The starting design was a 71-residue minibinder that laid its β-sheet across a helix and a neighbouring loop of its target, a glyoxalase/bleomycin resistance protein/dioxygenase superfamily protein from Alphaproteobacteria.

Target sequence: MTFLNLVVLRAKDVARLGQFYEALGLSFVRERHGSGPEHLAATAGGMTLEIYPWAQGRGTEGLRIGFQVDDVEMRLAAALAQGATLVTAFKDGPWGPRAVVTDPEGHIVELAGAAS

Starting binder: DNVTIRLTEFPVSLDGKRYQMYVVQIRRGGRTRYYVSVDGEFFAFESLRDLRRFLRRYRDDERRILRRLQQ

Binder residues Y22, V24, I26, Y35 and F42 covered the target helix from E73 to A81. At one end, binder R28 and R33 paired with target carboxylates, and binder V3 leaned against target F90. All structures and binding outcomes here were computed, not measured.

## Variant 1: I26E, Y35F

Binder I26 rested against target E73, and Y35 lay over target E73, M74 and A77. With I26E and Y35F, predicted affinity fell sharply. The variant could not be placed reliably, but a glutamate at position 26 would probably repel target E73. The lost tyrosine hydroxyl was not tested alone.

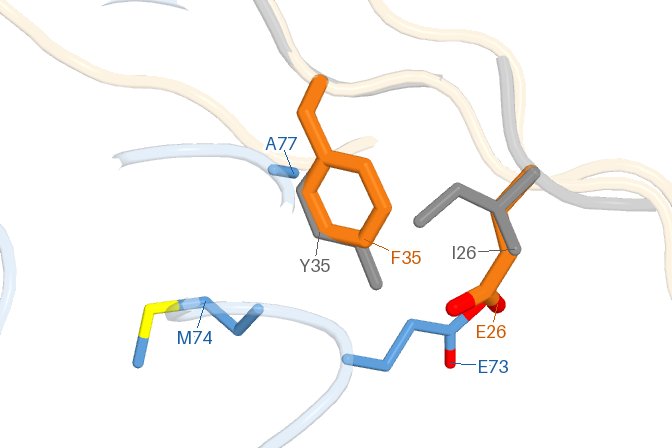
Y35F and I26E overlaid on the earlier pose near target E73, M74 and A77, with old side chains gray, new ones orange and target residues blue. Dashes in these pictures mark polar contacts in a single prediction; a bond that most other predictions lack is treated as absent in the text.

## Variant 2: V3I, I5M

V3I enlarged the binder loop residue touching target F90, while I5M changed a first-strand residue that grazed target L76, L80, L86 and F90. This variant was predicted to bind much more weakly. No dependable binding mode emerged; perhaps this corner could not accommodate one or both longer side chains.

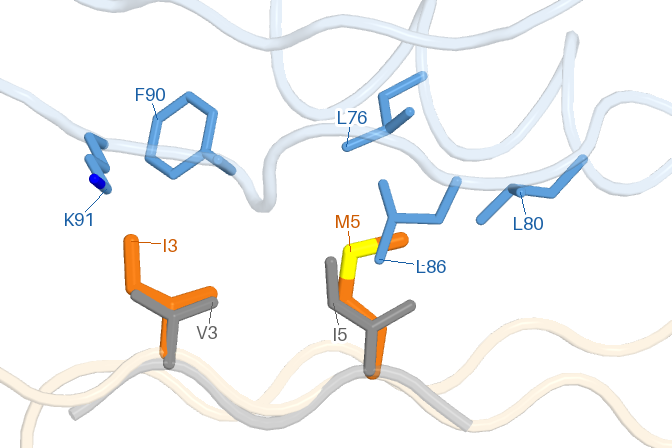
I5M and V3I beside target L76, L80, L86 and F90.

## Variant 3: I26M, Y35F, F42L

I26M and Y35F altered the binder residues over target E73, and F42L removed a fourth-strand ring lying on target M74, A77 and A78. Predicted affinity hardly moved, and the starting design remained the current lead.

M26 reached target L76 and A77 as well as E73, F35 kept the tyrosine's packing, and binder R33 gained a salt bridge to target D71. However, L42 no longer reached target A77, and binder V24 lost target L80, so gains may have offset losses. The tolerance of F35 here pointed to I26E as the likelier problem in variant 1.

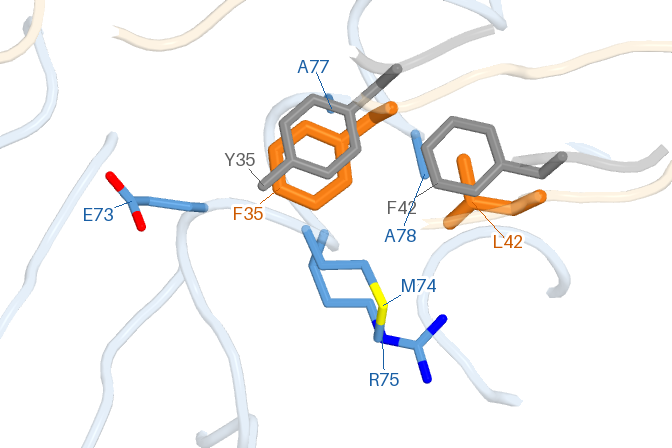
Y35F and F42L against target E73, M74, A77 and A78.

## Variant 4: I26V, Y35G, F42L

I26V, Y35G and F42L all shrank binder side chains covering target E73, M74, A77 and A78. A large decrease in predicted affinity followed, with no trustworthy pose. Glycine was the main suspect, since it removes the ring entirely and tends to destabilize a β-strand.

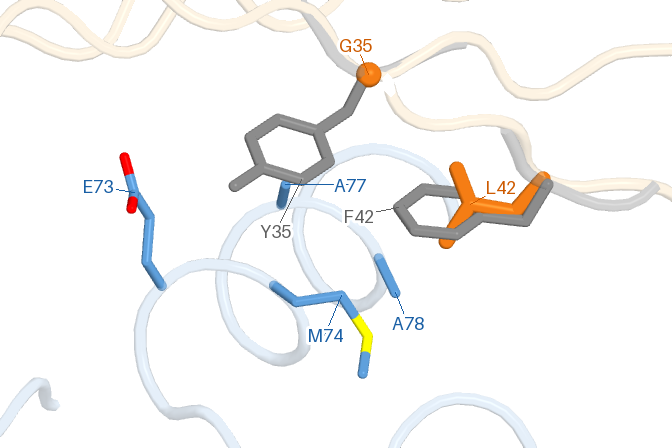
F42L and Y35G superimposed on the earlier pose, with target E73, M74, A77 and A78.

## Variant 5: S37D, F42Y

S37D put a charge on a third-strand residue that skimmed target A81 and Q82, and F42Y added a hydroxyl to the ring on target M74, A77 and A78. The pair was predicted to bind far more weakly. Its placement was uncertain, though either polar group could be costly to bury against this largely nonpolar stretch.

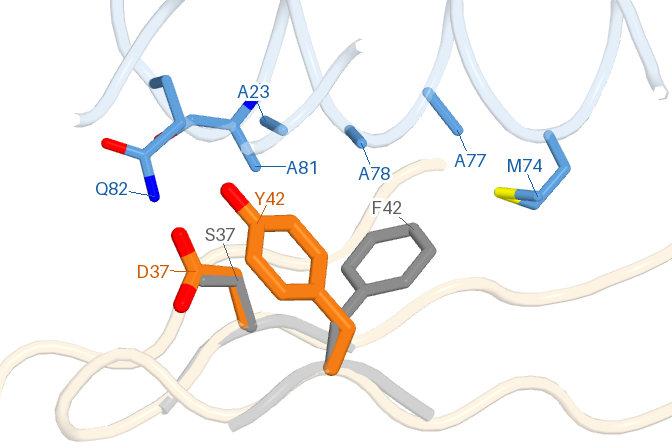
F42Y and S37D on the earlier pose, near target M74, A77, A78, A81 and Q82.

## Variant 6: Y22N, Q70L

Binder Y22, on the second strand, touched target A81, whereas Q70, on the second helix, had no lasting target contact. Y22N with Q70L increased predicted affinity, and this variant became the current lead.

N22 still sat against target A81 and now hydrogen-bonded to its backbone. A short amide suits exposed backbone near a helix end, making this the likelier source of the gain, although Q70L may have contributed.

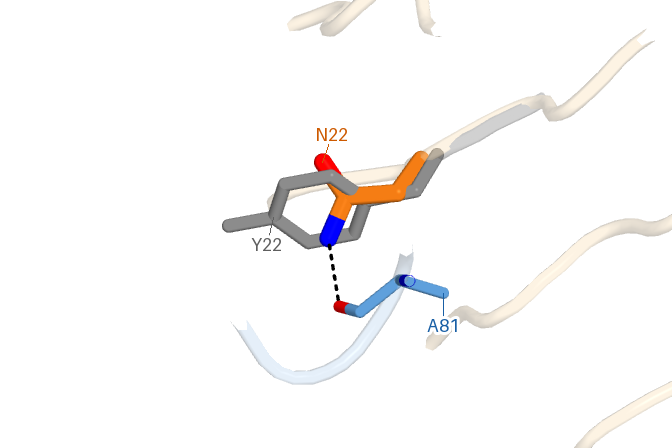
Y22N beside target A81.

## Variant 7: I5H, N22S, F42M

The replacements were I5H, at the fringe of target L76, L80 and L86; N22S, at the hydrogen bond to target A81; and F42M, over target M74, A77 and A78. Predicted affinity dropped far below that of the current lead.

H5 settled against target L80 and L86, and M42 kept the ring's partners, but S22 touched target A81 without the hydrogen bond. Serine may be too short, and a polar histidine may sit poorly among leucines.

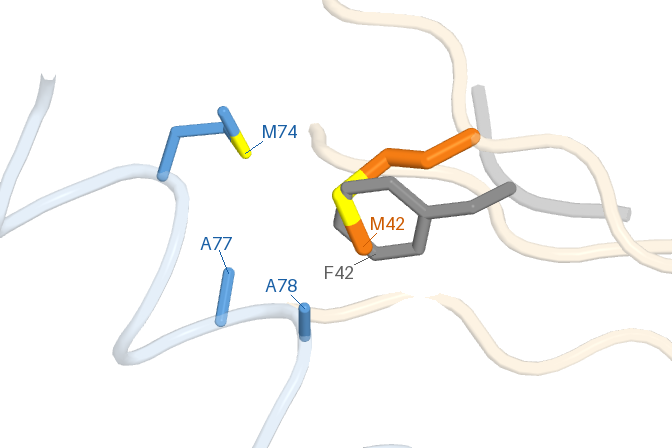
F42M against target M74, A77 and A78.

## Variant 8: I26F, R33A

Target E73 was in contact with binder I26 and salt-bridged to binder R33. After I26F and R33A, the binder was predicted to bind much more weakly and had no convincing pose. Loss of the charge pair, crowding by the new ring, or both could have been responsible.

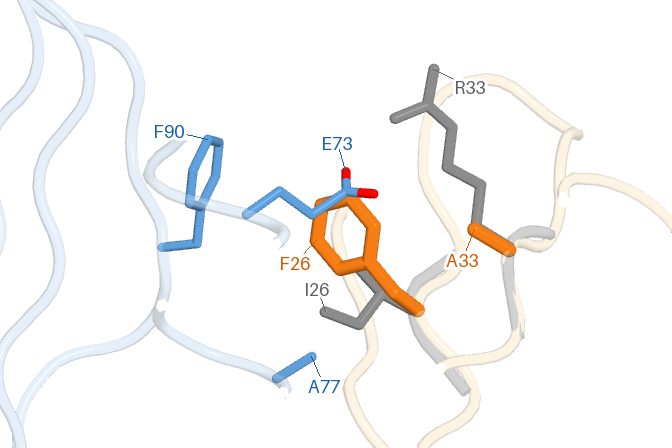
I26F and R33A overlaid on the earlier pose, with target E73, A77 and F90.

## Variant 9: N22M, R28E

N22M removed the amide bonded to target A81, and R28E reversed the charge of a residue that bridged target E73 and D92 while lying on F90. Predicted affinity decreased steeply. No reliable complex was obtained, but a glutamate between those carboxylates would probably be repelled, and methionine cannot donate the side-chain hydrogen bond.

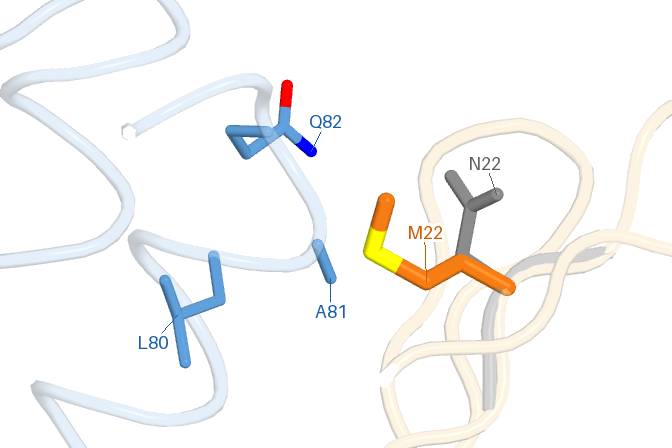
N22M on the earlier pose, near target L80, A81 and Q82.

## Variant 10: V3T, S37A, E41R

Binder V3 touched target F90, S37 brushed target A81 and Q82, and E41 had no steady partner on the target. With V3T, S37A and E41R, the binder was predicted to bind more tightly, and all three were carried forward.

Threonine, shaped much like valine, kept the contact with target F90 and added a hydrogen bond to its backbone. Binder I5 also closed onto target L86, while A37 only grazed target A81 and R41 stayed clear. The new bond was a plausible cause, though not an isolated one.

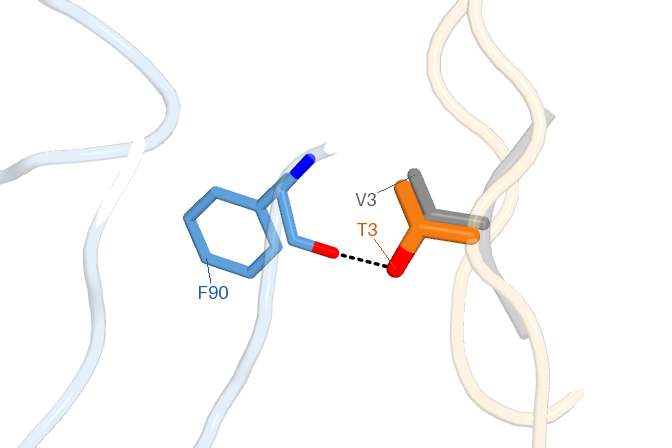
V3T beside target F90.

## Variant 11: T8F, E9T, E62K

T8F and E9T on the binder's first strand, and E62K on its second helix, changed residues with no persistent target contact. Predicted binding was far weaker than for the current lead.

The new side chains also stayed off the target. Binder L7, V24 and I26 gained contacts with target L80, A81 and A77, respectively, but binder N22 lost both its packing and its hydrogen bond at target A81. This suggested an indirect shift of the sheet.

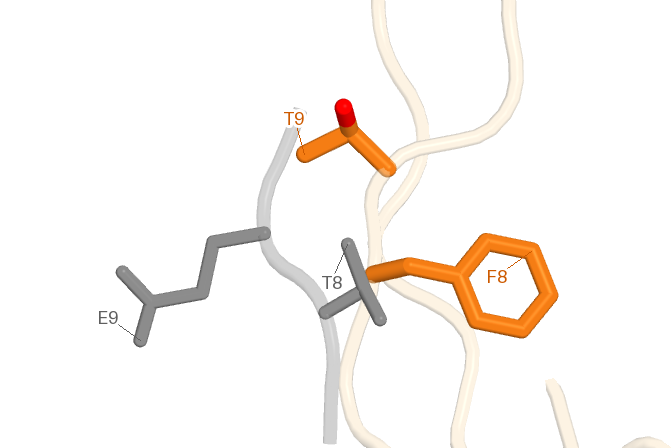
T8F and E9T, with no target residue near enough to draw.

## Variant 12: E9T, F42L

E9T, away from the interface, was paired with F42L, over target M74, A77 and A78. Predicted affinity was essentially unchanged, and neither was kept. L42 held target M74 and A78, apparently enough nonpolar coverage even without A77.

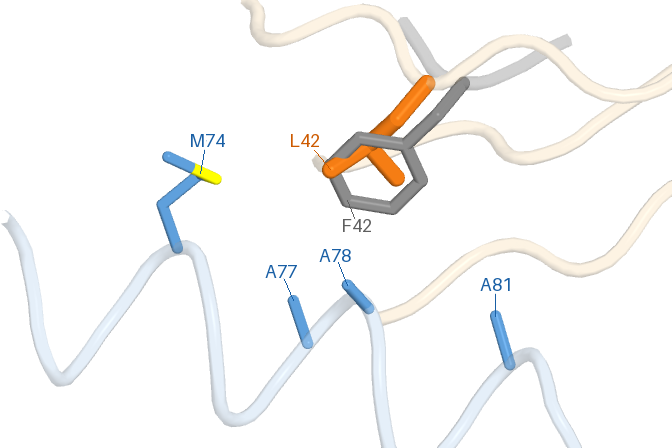
F42L with target M74, A77, A78 and A81.

## Variant 13: F42L, E62K

F42L again replaced the ring on the target helix, now with E62K outside the interface. The variant was predicted to bind about as tightly as the current lead, which stayed in place. L42 behaved as before, and binder T3 lost its hydrogen bond to target F90, so that bond seemed dispensable here. With E9T and E62K each tolerated, suspicion for variant 11 fell on T8F or the combination.

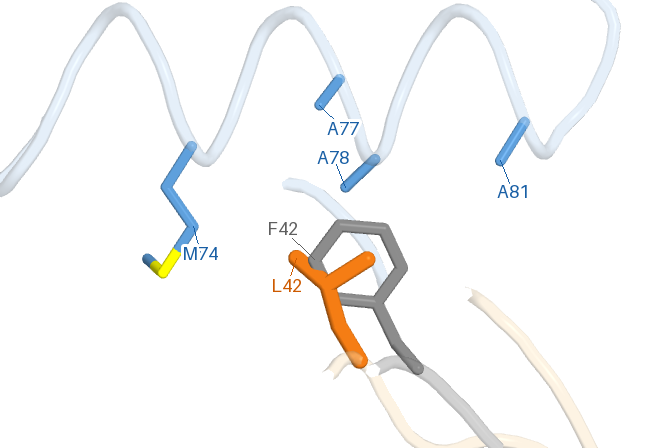
F42L facing target M74, A77, A78 and A81.

## Variant 14: V23I, R63D

V23I on the binder's second strand and R63D on its second helix altered residues that did not steadily engage the target. Predicted affinity held level, and the current lead was retained. Neither new residue joined the interface, probably why even a charge reversal mattered little.

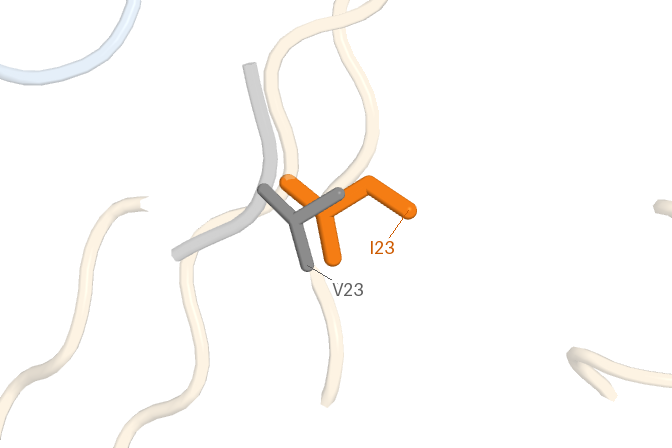
V23I, with no target residue close enough to show.

## Variant 15: V24I, R28N, F42M

Binder V24 lay on target A77 and L80, R28 bridged target E73 and D92, and F42 covered target M74, A77 and A78. V24I, R28N and F42M together greatly decreased predicted affinity.

N28 still touched target F90 but could form no salt bridges. I24 lost target L80, M42 lost target M74, and binder N22 lost its hydrogen bond. The missing charge probably mattered, but the losses spanned the interface.

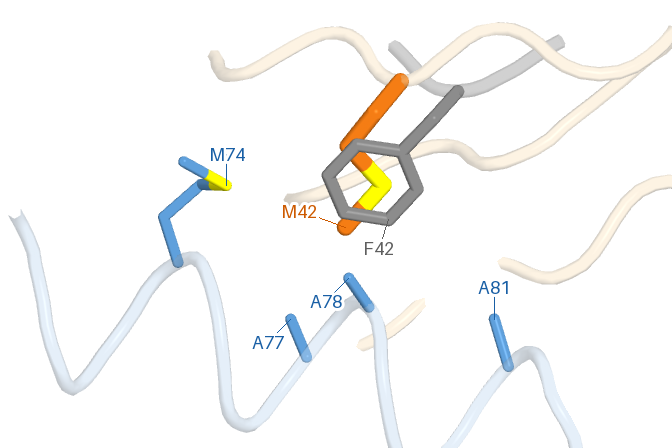
F42M near target M74, A77, A78 and A81.

## Variant 16: T3I, I5V, F42L

T3I removed the hydroxyl bonded to target F90, I5V shortened the side chain on target L86, and F42L replaced the ring on the target helix. The result was predicted to bind much more weakly.

I3 touched target F90 without a hydrogen bond, V5 merely grazed target L80, and L42 kept target M74 and A78. Since F42L had been tolerated, the changes at binder positions 3 and 5 were the likelier cause.

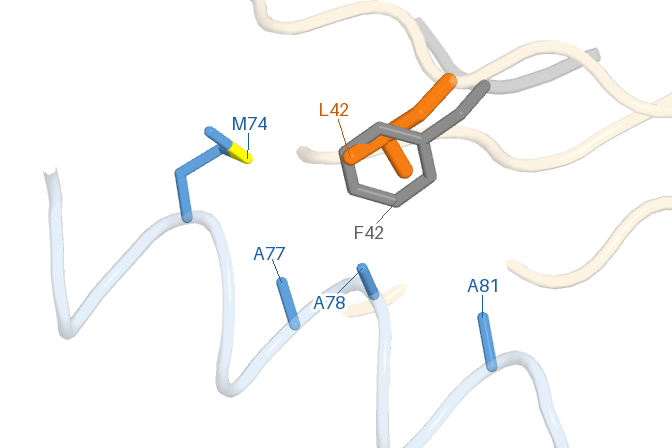
F42L alongside target M74, A77, A78 and A81.

## The final design and the target's preferences

The best design was variant 10, carrying V3T, Y22N, S37A, E41R and Q70L. It was predicted to bind far more tightly than the start, with a confidently modelled interface.

Final binder: DNTTIRLTEFPVSLDGKRYQMNVVQIRRGGRTRYYVAVDGRFFAFESLRDLRRFLRRYRDDERRILRRLLQ

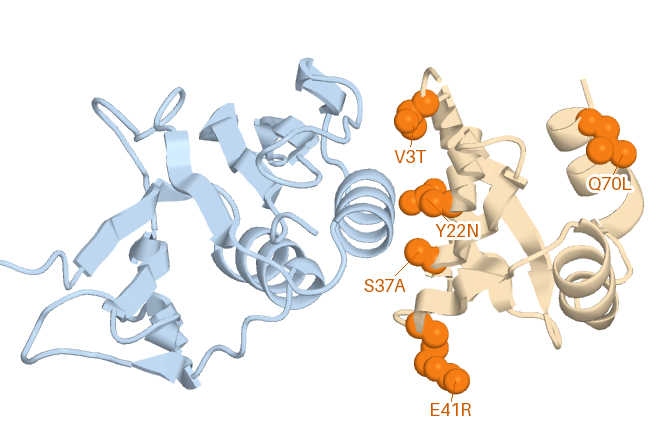
The final complex, with the target pale blue, the binder pale orange and side chains that differ from the start as orange spheres.

The predictions favored a nonpolar binder surface over the target helix: V24, isoleucine or methionine at 26, an aromatic ring at 35, and phenylalanine or leucine at 42. In the final model, binder Y35 also hydrogen-bonded to target E73, and binder I5 covered target L86. Around this core, they favored binder arginines at 28 and 33 facing the acidic patch of target E73 and D92, and short polar residues, T3 and N22, reaching the target backbone at F90 and A81.

They disfavored variants with acidic residues at binder positions 26, 28 or 37, loss of either arginine, glycine at 35, methionine or tyrosine at 42, isoleucine at 3, phenylalanine at 8 or 26, or replacement of I5 or N22. Each of these came with other replacements, so the individual penalties remain inferences.